# Redesigning an antibody Fv against a DUF3471 domain-containing protein

The starting design is an antibody Fv whose heavy-chain and light-chain loops meet the strands and loops of a DUF3471 domain-containing protein from the Terrabacteria group. All structures and outcomes here are computed, with a model's assessment of the interface standing in for measurement. Numbering is sequential along each chain.

Target: MVRRPTNRLPEYVGNYKAHAGIGMTVEVEEGKLMLTMNKAKIPLRSVEEDGFALNVGGNENVLRFTRDSQGNLNRINLGGMMPLIKEIAV

Starting design: VH: QVQLVQSGGEVKKPGASVKVSCKASGYTLTKNALSWVRQAPGQGLEWMGWIIPRHGITNYEQKFQGRVTMTTDTSTGTAYMELRSLTSDDTAVYYCARIGNYDDDDDSGGILDVWGQGTTVTVSS VL: DIQLTQSPDSLAVSLGERATINCKSSQSLYFSFLGINFLAWYQQKPGQPPKLLIYWASTRASGVPDRFSGSGSGTDFTLTISSLQAEDVAVYYCQQSLQDPDTFGGGTKVDIK

In silico complex, binder last:
Amino acid sequence: MVRRPTNRLPEYVGNYKAHAGIGMTVEVEEGKLMLTMNKAKIPLRSVEEDGFALNVGGNENVLRFTRDSQGNLNRINLGGMMPLIKEIAV
Amino acid sequence: QVQLVQSGGEVKKPGASVKVSCKASGYTLTKNALSWVRQAPGQGLEWMGWIIPRHGITNYEQKFQGRVTMTTDTSTGTAYMELRSLTSDDTAVYYCARIGNYDDDDDSGGILDVWGQGTTVTVSS
Amino acid sequence: DIQLTQSPDSLAVSLGERATINCKSSQSLYFSFLGINFLAWYQQKPGQPPKLLIYWASTRASGVPDRFSGSGSGTDFTLTISSLQAEDVAVYYCQQSLQDPDTFGGGTKVDIK
Repeated sequence: MVRRPTNRLPEYVGNYKAHAGIGMTVEVEEGKLMLTMNKAKIPLRSVEEDGFALNVGGNENVLRFTRDSQGNLNRINLGGMMPLIKEIAV
Repeated sequence: QVQLVQSGGEVKKPGASVKVSCKASGYTLTKNALSWVRQAPGQGLEWMGWIIPRHGITNYEQKFQGRVTMTTDTSTGTAYMELRSLTSDDTAVYYCARIGNYDDDDDSGGILDVWGQGTTVTVSS
Repeated sequence: DIQLTQSPDSLAVSLGERATINCKSSQSLYFSFLGINFLAWYQQKPGQPPKLLIYWASTRASGVPDRFSGSGSGTDFTLTISSLQAEDVAVYYCQQSLQDPDTFGGGTKVDIK
């Protein structure tokens, strides 16, 4: 059973970038996670722990966040080869 | 209906600056990023940069770095593009254009879906 | 930077006939995670701003007639007007939005023969 704990959404907030390429920004808006890609926003729907679905052009994809051994979020996995690395907040 | 309404045309001397306004109507300015694009007489389209109004974050095309400033006034729903140190090569029609989100009805994310009417800037001595 | 090359620079087509415009990208515009090619087509009539016709290579924008279609993937893209109408006389531009700086093709002028 997937849980959607609203008080945990800030954990996912941040800028995530590939080594040299497209980045993604995650923010909380009105109690929901919003992803920005190519300067455009899309809402994320919780489907599993650290996993969120997004629908673009009628296709559903799942975006997964990875935690380090201390439980801190540091990556977005796209189901491909290149994870996006969370940038350190200023 | 969603519109971008730009300020009127301007005639400038070389070395002056111009500031073009772009007012969002029918939607909230901070919902979408904006691009600025110009078109010299008889020429194609040239991307100048974008702004994310919610955060004021910008990215400018390299040839405009140091001469362009893009800003927003969220209280009036208006975006601005200022181009400094004008030369005759800056004579063009300047457009603002909205970047669509993935959650729109058209689902046109990442694409310039709404364009302002254009502002003609003429630089002559 | 991603360069877009349109061909031809201009073409004249009889009313009711097919017009075909090509756009070639110096790099792939395909984003595999989303399954999207970040290529758009715009129509521009004299004295008017550009108008979005096609986005994501093949999706028709709202209100755009069925005679307009886009195809292609990766680096090679095509805009087709299946039956040219008088109101389709315009300049057509392709544009990529996969990475900054956004870039446009040089344009293709379509006239009635």

Heavy-chain Y102 lies against target M37, A40, K41, I42 and V56. Heavy-chain W50 and I99 pack on target K39, which forms a salt bridge with light-chain D100. Heavy-chain R54 and H55 reach target E29 and E27, while light-chain CDR-L1 covers a largely hydrophobic surface including target I22, M37, L54, V56 and L78. This design is the first baseline, and each round is built on and compared with the best design so far.

## Round 1

Heavy-chain A33E/W50K/H55K with light-chain I36M is predicted to be severely damaging. The model cannot place the variant reliably, so its contacts are unknown. W50K puts a positive charge where an aromatic ring lay against target K39, a plausible source of repulsion, although the other substitutions may contribute.

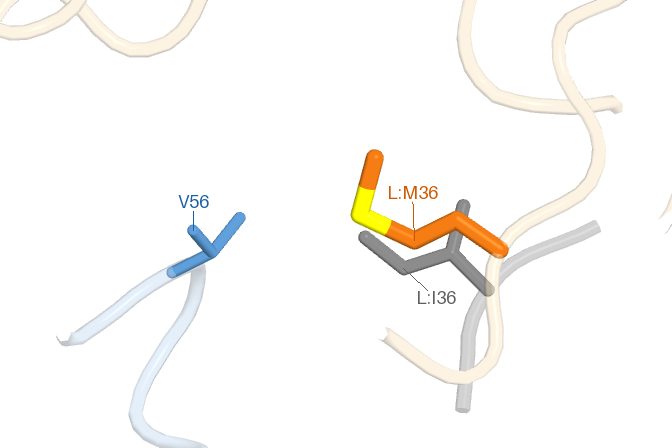
Light-chain I36M near target V56, with the old side chain gray, the new one orange and target residues blue. Each close-up shows one of several predicted models, with close polar atoms joined by dashes; the description keeps to bonds found in a majority of the models.

## Round 2

Light-chain L34G/F38E strongly underperforms in silico, and no dependable pose emerges. In CDR-L1, L34 packed on target M37 and V56, and F38 on target N38. Removing one side chain and giving the other a charge probably strips away useful nonpolar surface.

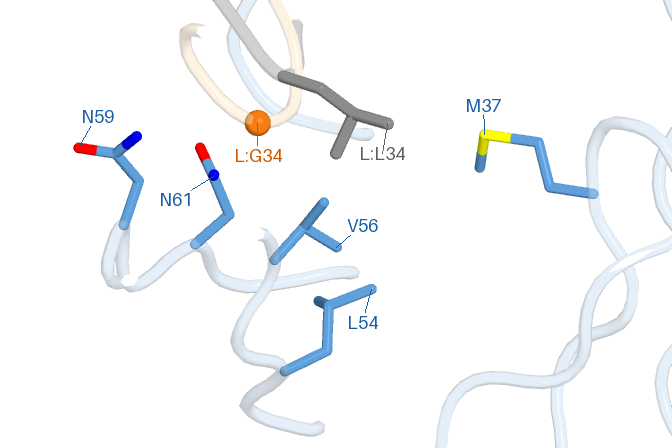
Light-chain L34G near target M37, L54, V56, N59 and N61.

## Round 3

Heavy-chain I52M with light-chain F38Y is predicted to be advantageous. In CDR-H2, I52 had no consistent contact, whereas the longer, flexible M52 reaches target K39. Light-chain Y38 keeps a ring against target N38 and adds a hydroxyl suited to that polar neighbor. Heavy-chain H55 also gains packing on target E27. The two substitutions cannot be credited separately, and both enter the baseline.

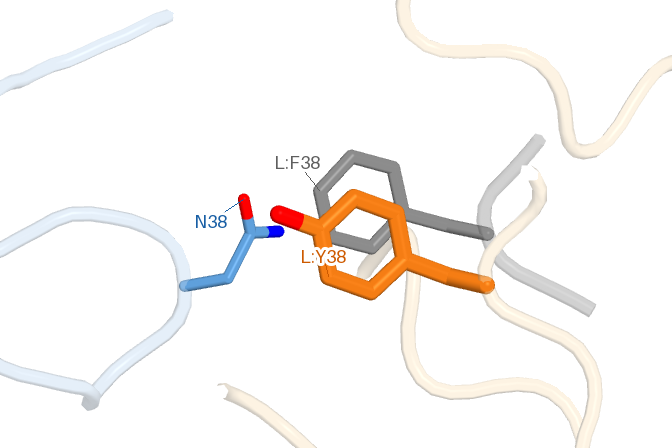
Light-chain F38Y beside target N38.

## Round 4

For heavy-chain Y102F/D103N with light-chain F33L/L34A, the predicted effect is strongly negative. The pose becomes uncertain. Y102F removes the hydroxyl from a residue that hydrogen-bonded to the target M37 backbone. The light-chain substitutions shrink two side chains that together covered target M37, L54, V56, N61 and L78, so both polar and nonpolar losses are plausible.

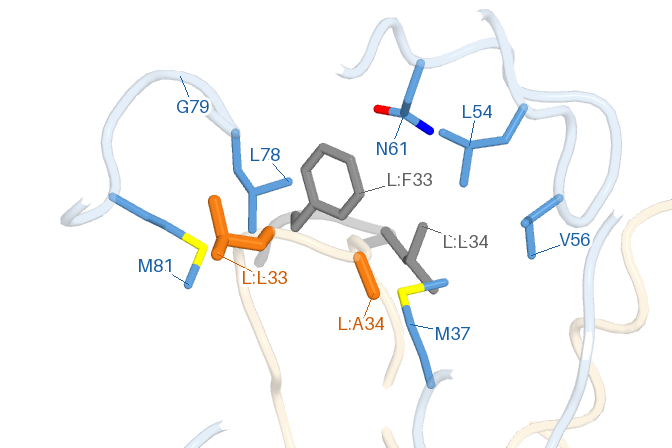
Light-chain F33L/L34A overlaid on the baseline pose, near target M37, L54, V56, N61 and L78.

## Round 5

Heavy-chain D103Y/G110A with light-chain Y30L/T59N outperforms the baseline in silico. In CDR-H3, D103 packed only on target P43, while Y103 spreads across M34, K41 and P43, whose nonpolar carbons suit a ring. A110 now packs on target N38. Neither light-chain position has a stable contact before or after.

The added packing probably outweighs the loss of two contacts with target M37, the heavy-chain Y102 hydrogen bond and light-chain F33 packing. All four substitutions are carried forward.

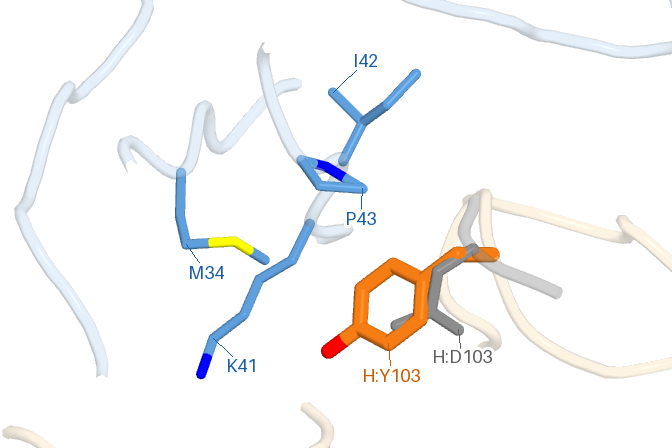
Heavy-chain D103Y with target M34, K41, I42 and P43.

## Round 6

Heavy-chain R54P/N101V with light-chain S32L/Y38W is far inferior by the score, and its placement is unresolved. Proline cannot keep the R54 salt bridge to target E29, and valine lacks the amide with which N101 can hydrogen-bond to the target K41 backbone. The bulkier light-chain W38 might also crowd target N38.

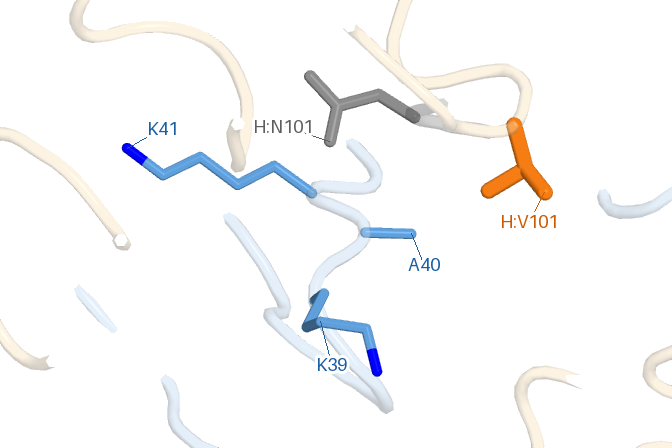
Heavy-chain N101V near target K39, A40 and K41.

## Round 7

Heavy-chain Y103S with light-chain D102V is expected to hurt badly. No reliable complex is obtained. Serine is too small to span target M34, K41 and P43, and valine removes the salt bridge that light-chain D102 makes with target K39 in the baseline. Either loss could account for the result.

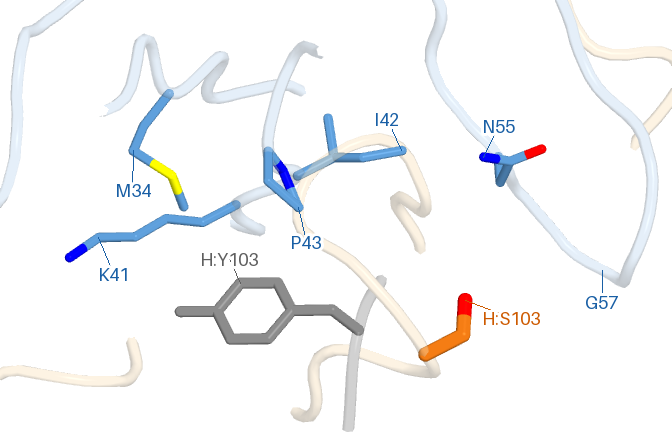
Heavy-chain Y103S overlaid on the baseline pose, near target M34, K41, I42 and P43.

## Round 8

Heavy-chain Y102W with light-chain F31I/I36Y/L98Y underperforms by a wide margin in silico. The model settles on no clear pose. Larger rings replace the residues touching target V56 (Y102 and I36) and N38 (L98, through its backbone), while the ring on target I22 is lost. A poorer shape match is a reasonable guess.

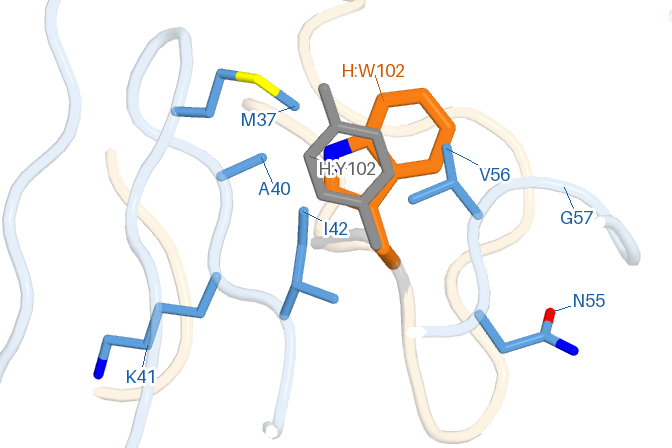
Heavy-chain Y102W among target M37, A40, K41, I42 and V56.

## Round 9

The predicted effect of heavy-chain M52D/A110R with light-chain S97H is sharply negative, with no trustworthy pose. Aspartate could complement target K39 in charge but gives up the methionine's packing. Arginine brings bulk and charge to the spot where A110 met target N38, which light-chain S97 also engaged through a backbone hydrogen bond. Crowding around N38 is one possible cause.

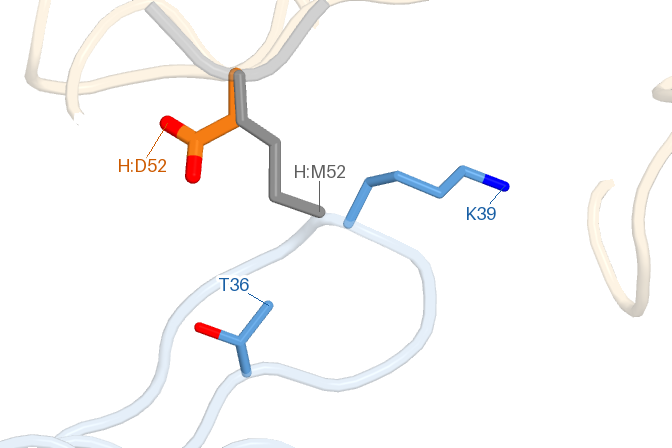
Heavy-chain M52D overlaid on the baseline pose, near target T36 and K39.

## Round 10

Heavy-chain I99L with light-chain F31V/F33M/S97G is predicted to be highly damaging. Its contacts cannot be assigned with confidence. CDR-L1 loses the rings that lay on target I22 and on L54, N61 and L78, suggesting that hydrophobic character alone may not suffice there. The substitutions beside target K39 (I99L) and N38 (S97G) could also matter.

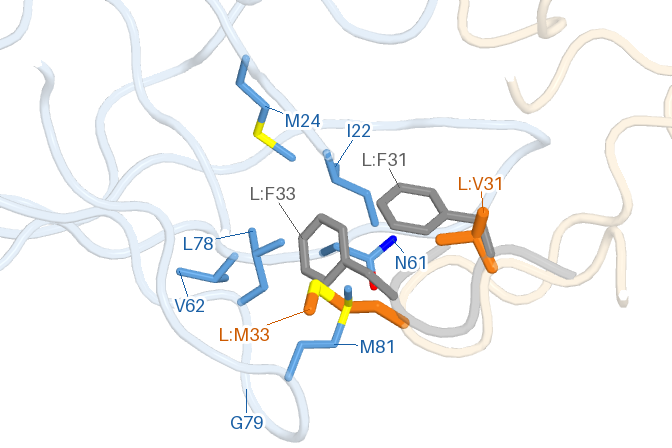
Light-chain F31V/F33M overlaid on the baseline pose, near target I22, M24, N61, L78 and M81.

## Round 11

By the score, heavy-chain N101L/Y103F is greatly inferior. The binding arrangement is left undetermined. Phenylalanine retains a ring for target M34, K41 and P43, so the likelier problem is leucine's inability to replace the N101 hydrogen bond to the target K41 backbone. A role for the missing tyrosine hydroxyl cannot be excluded.

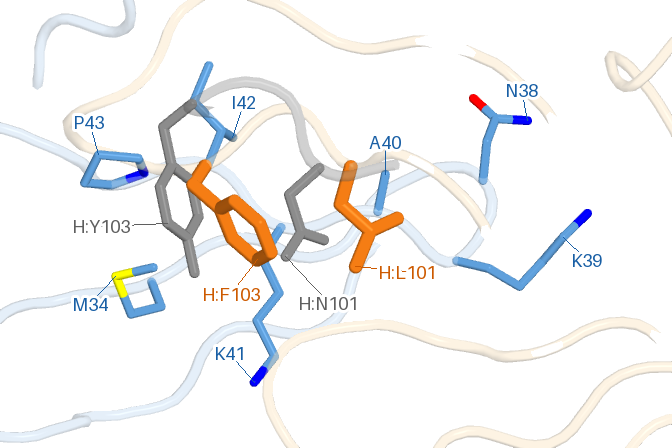
Heavy-chain N101L/Y103F overlaid on the baseline pose, near target M34, A40, K41, I42 and P43.

## Round 12

Heavy-chain W50Q/R54N/N101D with light-chain L98T is expected to hurt. Q50 keeps packing on target K39 and adds a hydrogen bond, but N54 offers target E29 only a hydrogen bond in place of a salt bridge and packing. D101, whose carboxylate cannot donate a hydrogen bond, merely grazes target A40 and K41, and T98 loses the backbone bond to target N38. These losses apparently outweigh new packing by light-chain F31 and F33 on target M37.

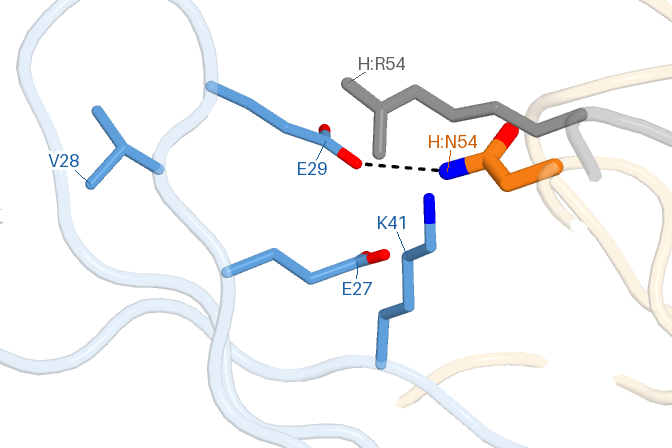
Heavy-chain R54N with target E27, V28, E29 and K41.

## Round 13

Heavy-chain A110V with light-chain Y38S substantially underperforms in silico. V110 still packs on target N38, but S38 no longer reaches it, and light-chain I36 loses target V56. New contacts with target M37, K41 and M81 do not compensate. Removal of the ring is the more evident explanation, though the added bulk of valine may contribute.

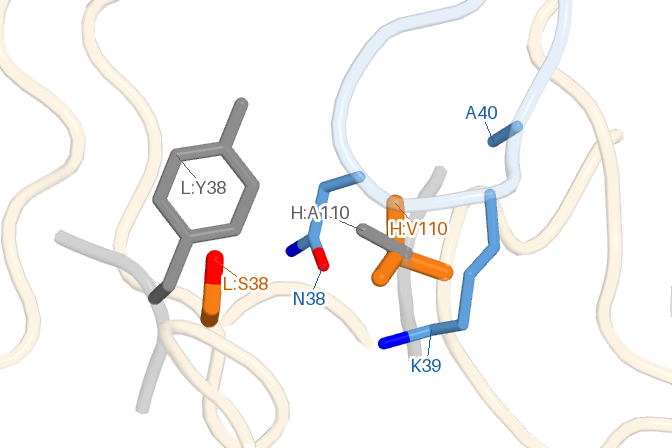
Heavy-chain A110V and light-chain Y38S near target N38, K39 and A40.

## Round 14

Heavy-chain Y102D/D107E with light-chain F33Y/L34N has a large negative predicted effect and yields no credible pose. Y102D and L34N put charged or polar groups where a ring and a leucine covered target M37 and V56. That hydrophobic patch probably offers little in return for stripping water from them.

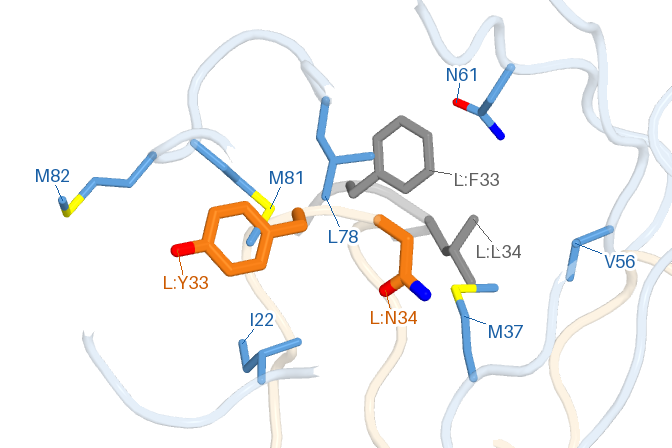
Light-chain F33Y/L34N overlaid on the baseline pose, near target M37, V56, N61, L78 and M81.

## Round 15

Heavy-chain H55N/I111T with light-chain Q99L is expected to help. In CDR-L3, Q99 had no persistent contact, whereas L99 packs on target I22, a good nonpolar match. Heavy-chain Y102 regains its hydrogen bond to the target M37 backbone. These gains may offset N55 giving up the hydrogen bond and packing with target E27, and heavy-chain A110 easing away from target N38. Position 111 makes no lasting contact in either form. All three substitutions join the baseline.

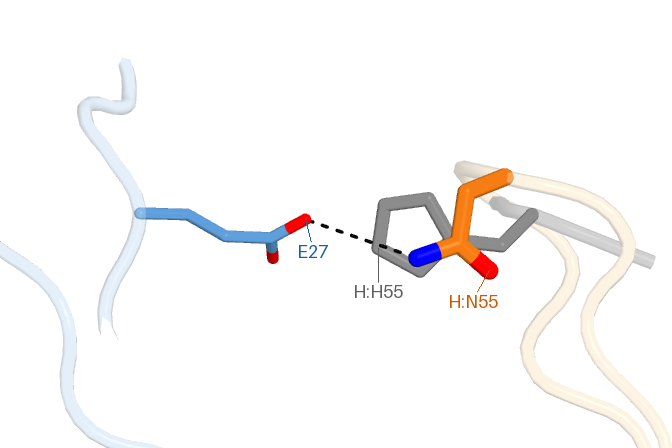
Heavy-chain H55N beside target E27.

## Round 16

Heavy-chain G100A/Y103W/A110T is inferior by the score. W103 keeps target M34, K41 and P43 but loses I42, which Y103 reaches in this baseline. T110 packs on target N38, and A100 stays marginal. Light-chain F31 gains target M37, but heavy-chain Y102 loses its packing and hydrogen bond there, and light-chain Y38 loses a hydrogen bond to target N38 present in the baseline. The extra bulk seems to disturb neighboring contacts.

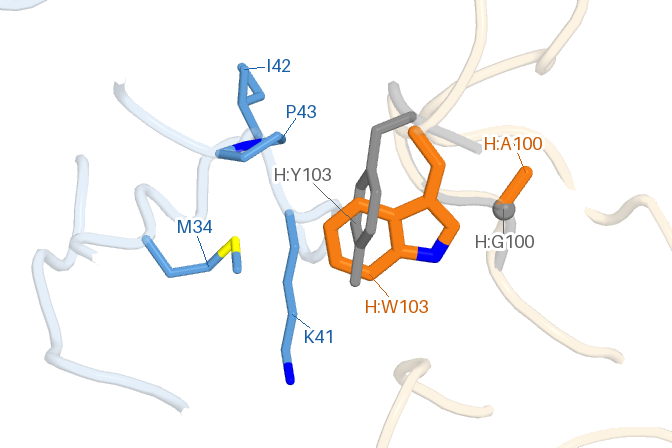
Heavy-chain G100A/Y103W near target M34, K41, I42 and P43.

## Round 17

Heavy-chain K31W/Y102W with light-chain F31W/I36V is predicted to be very damaging. W102 keeps the backbone-to-backbone bond with target K41 and adds packing there, but loses both packing and hydrogen bonding with M37. Light-chain W31 trades target L78 for M37, and the shorter V36 only brushes target V56. Heavy-chain position 31 remains peripheral. The weakened hold on target M37 by CDR-H3 and on V56 by CDR-L1 may explain the decline.

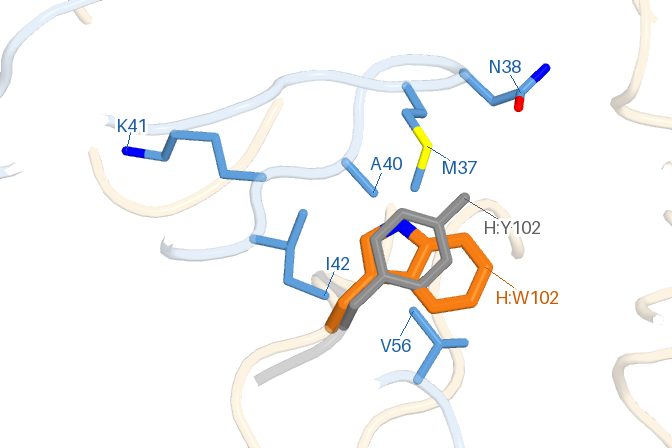
Heavy-chain Y102W with target M37, N38, A40, K41, I42 and V56.

## Round 18

Heavy-chain D105P/S108A/A110G with light-chain A57G falls far below the baseline in silico. None of these positions makes more than a glancing contact before or after. Heavy-chain Y102 loses its hydrogen bond to target M37, while light-chain F31 gains packing there. The contacts do not explain so large a drop, though proline and glycine could alter loop conformation.

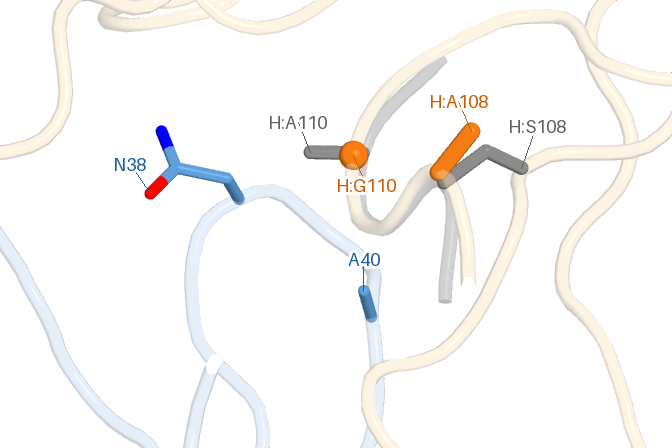
Heavy-chain S108A/A110G near target N38 and A40.

## Final design

The best design is the round 15 variant, carrying heavy-chain I52M/H55N/D103Y/G110A/I111T and light-chain Y30L/F38Y/T59N/Q99L. It is predicted to be far superior to the start, with moderate confidence in the modelled interface.

Final sequences: VH: QVQLVQSGGEVKKPGASVKVSCKASGYTLTKNALSWVRQAPGQGLEWMGWIMPRNGITNYEQKFQGRVTMTTDTSTGTAYMELRSLTSDDTAVYYCARIGNYYDDDDSGATLDVWGQGTTVTVSS VL: DIQLTQSPDSLAVSLGERATINCKSSQSLLFSFLGINYLAWYQQKPGQPPKLLIYWASNRASGVPDRFSGSGSGTDFTLTISSLQAEDVAVYYCQQSLLDPDTFGGGTKVDIK

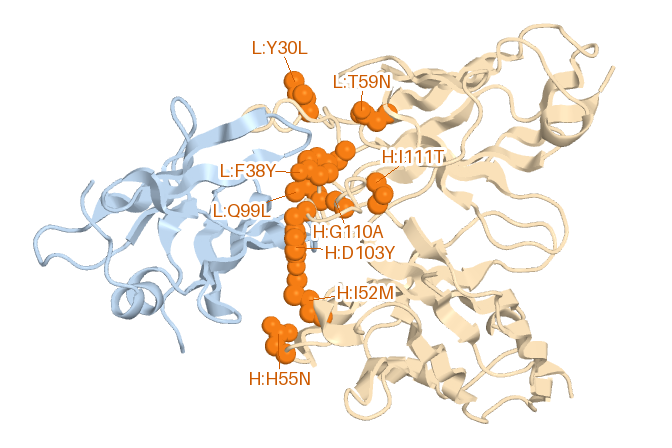
The final complex, with the target pale blue, the binder pale orange and side chains that differ from the start as orange spheres.

## What the predictions favor

Because substitutions were always combined, preferences at single positions are inferences. The predictions favor a binder that grips target residues 37 to 43. Heavy-chain Y102 packs on M37, A40, I42 and V56, heavy-chain Y103 covers M34 and K41 to P43, and heavy-chain N101 hydrogen-bonds to the K41 backbone. Target K39 is best served by nonpolar packing (heavy-chain W50, M52 and I99) together with carboxylates (light-chain D100 and D102). Target N38 suits an aromatic ring at light-chain 38, preferably tyrosine, and backbone hydrogen bonds from light-chain 97 and 98.

On the hydrophobic surface around target I22, L54, V56 and L78, the predictions favor phenylalanine at light-chain 31 and 33 and aliphatic side chains at L34, I36 and L99. Heavy-chain R54 supplies a salt bridge to target E29, whereas close contact with E27 appears dispensable.

The changes to avoid are shrinking the CDR-L1 contact residues or making them more polar, apart from tyrosine at 38, replacing heavy-chain N101 or Y102, enlarging interface aromatics to tryptophan, and putting anything larger than alanine at heavy-chain 110.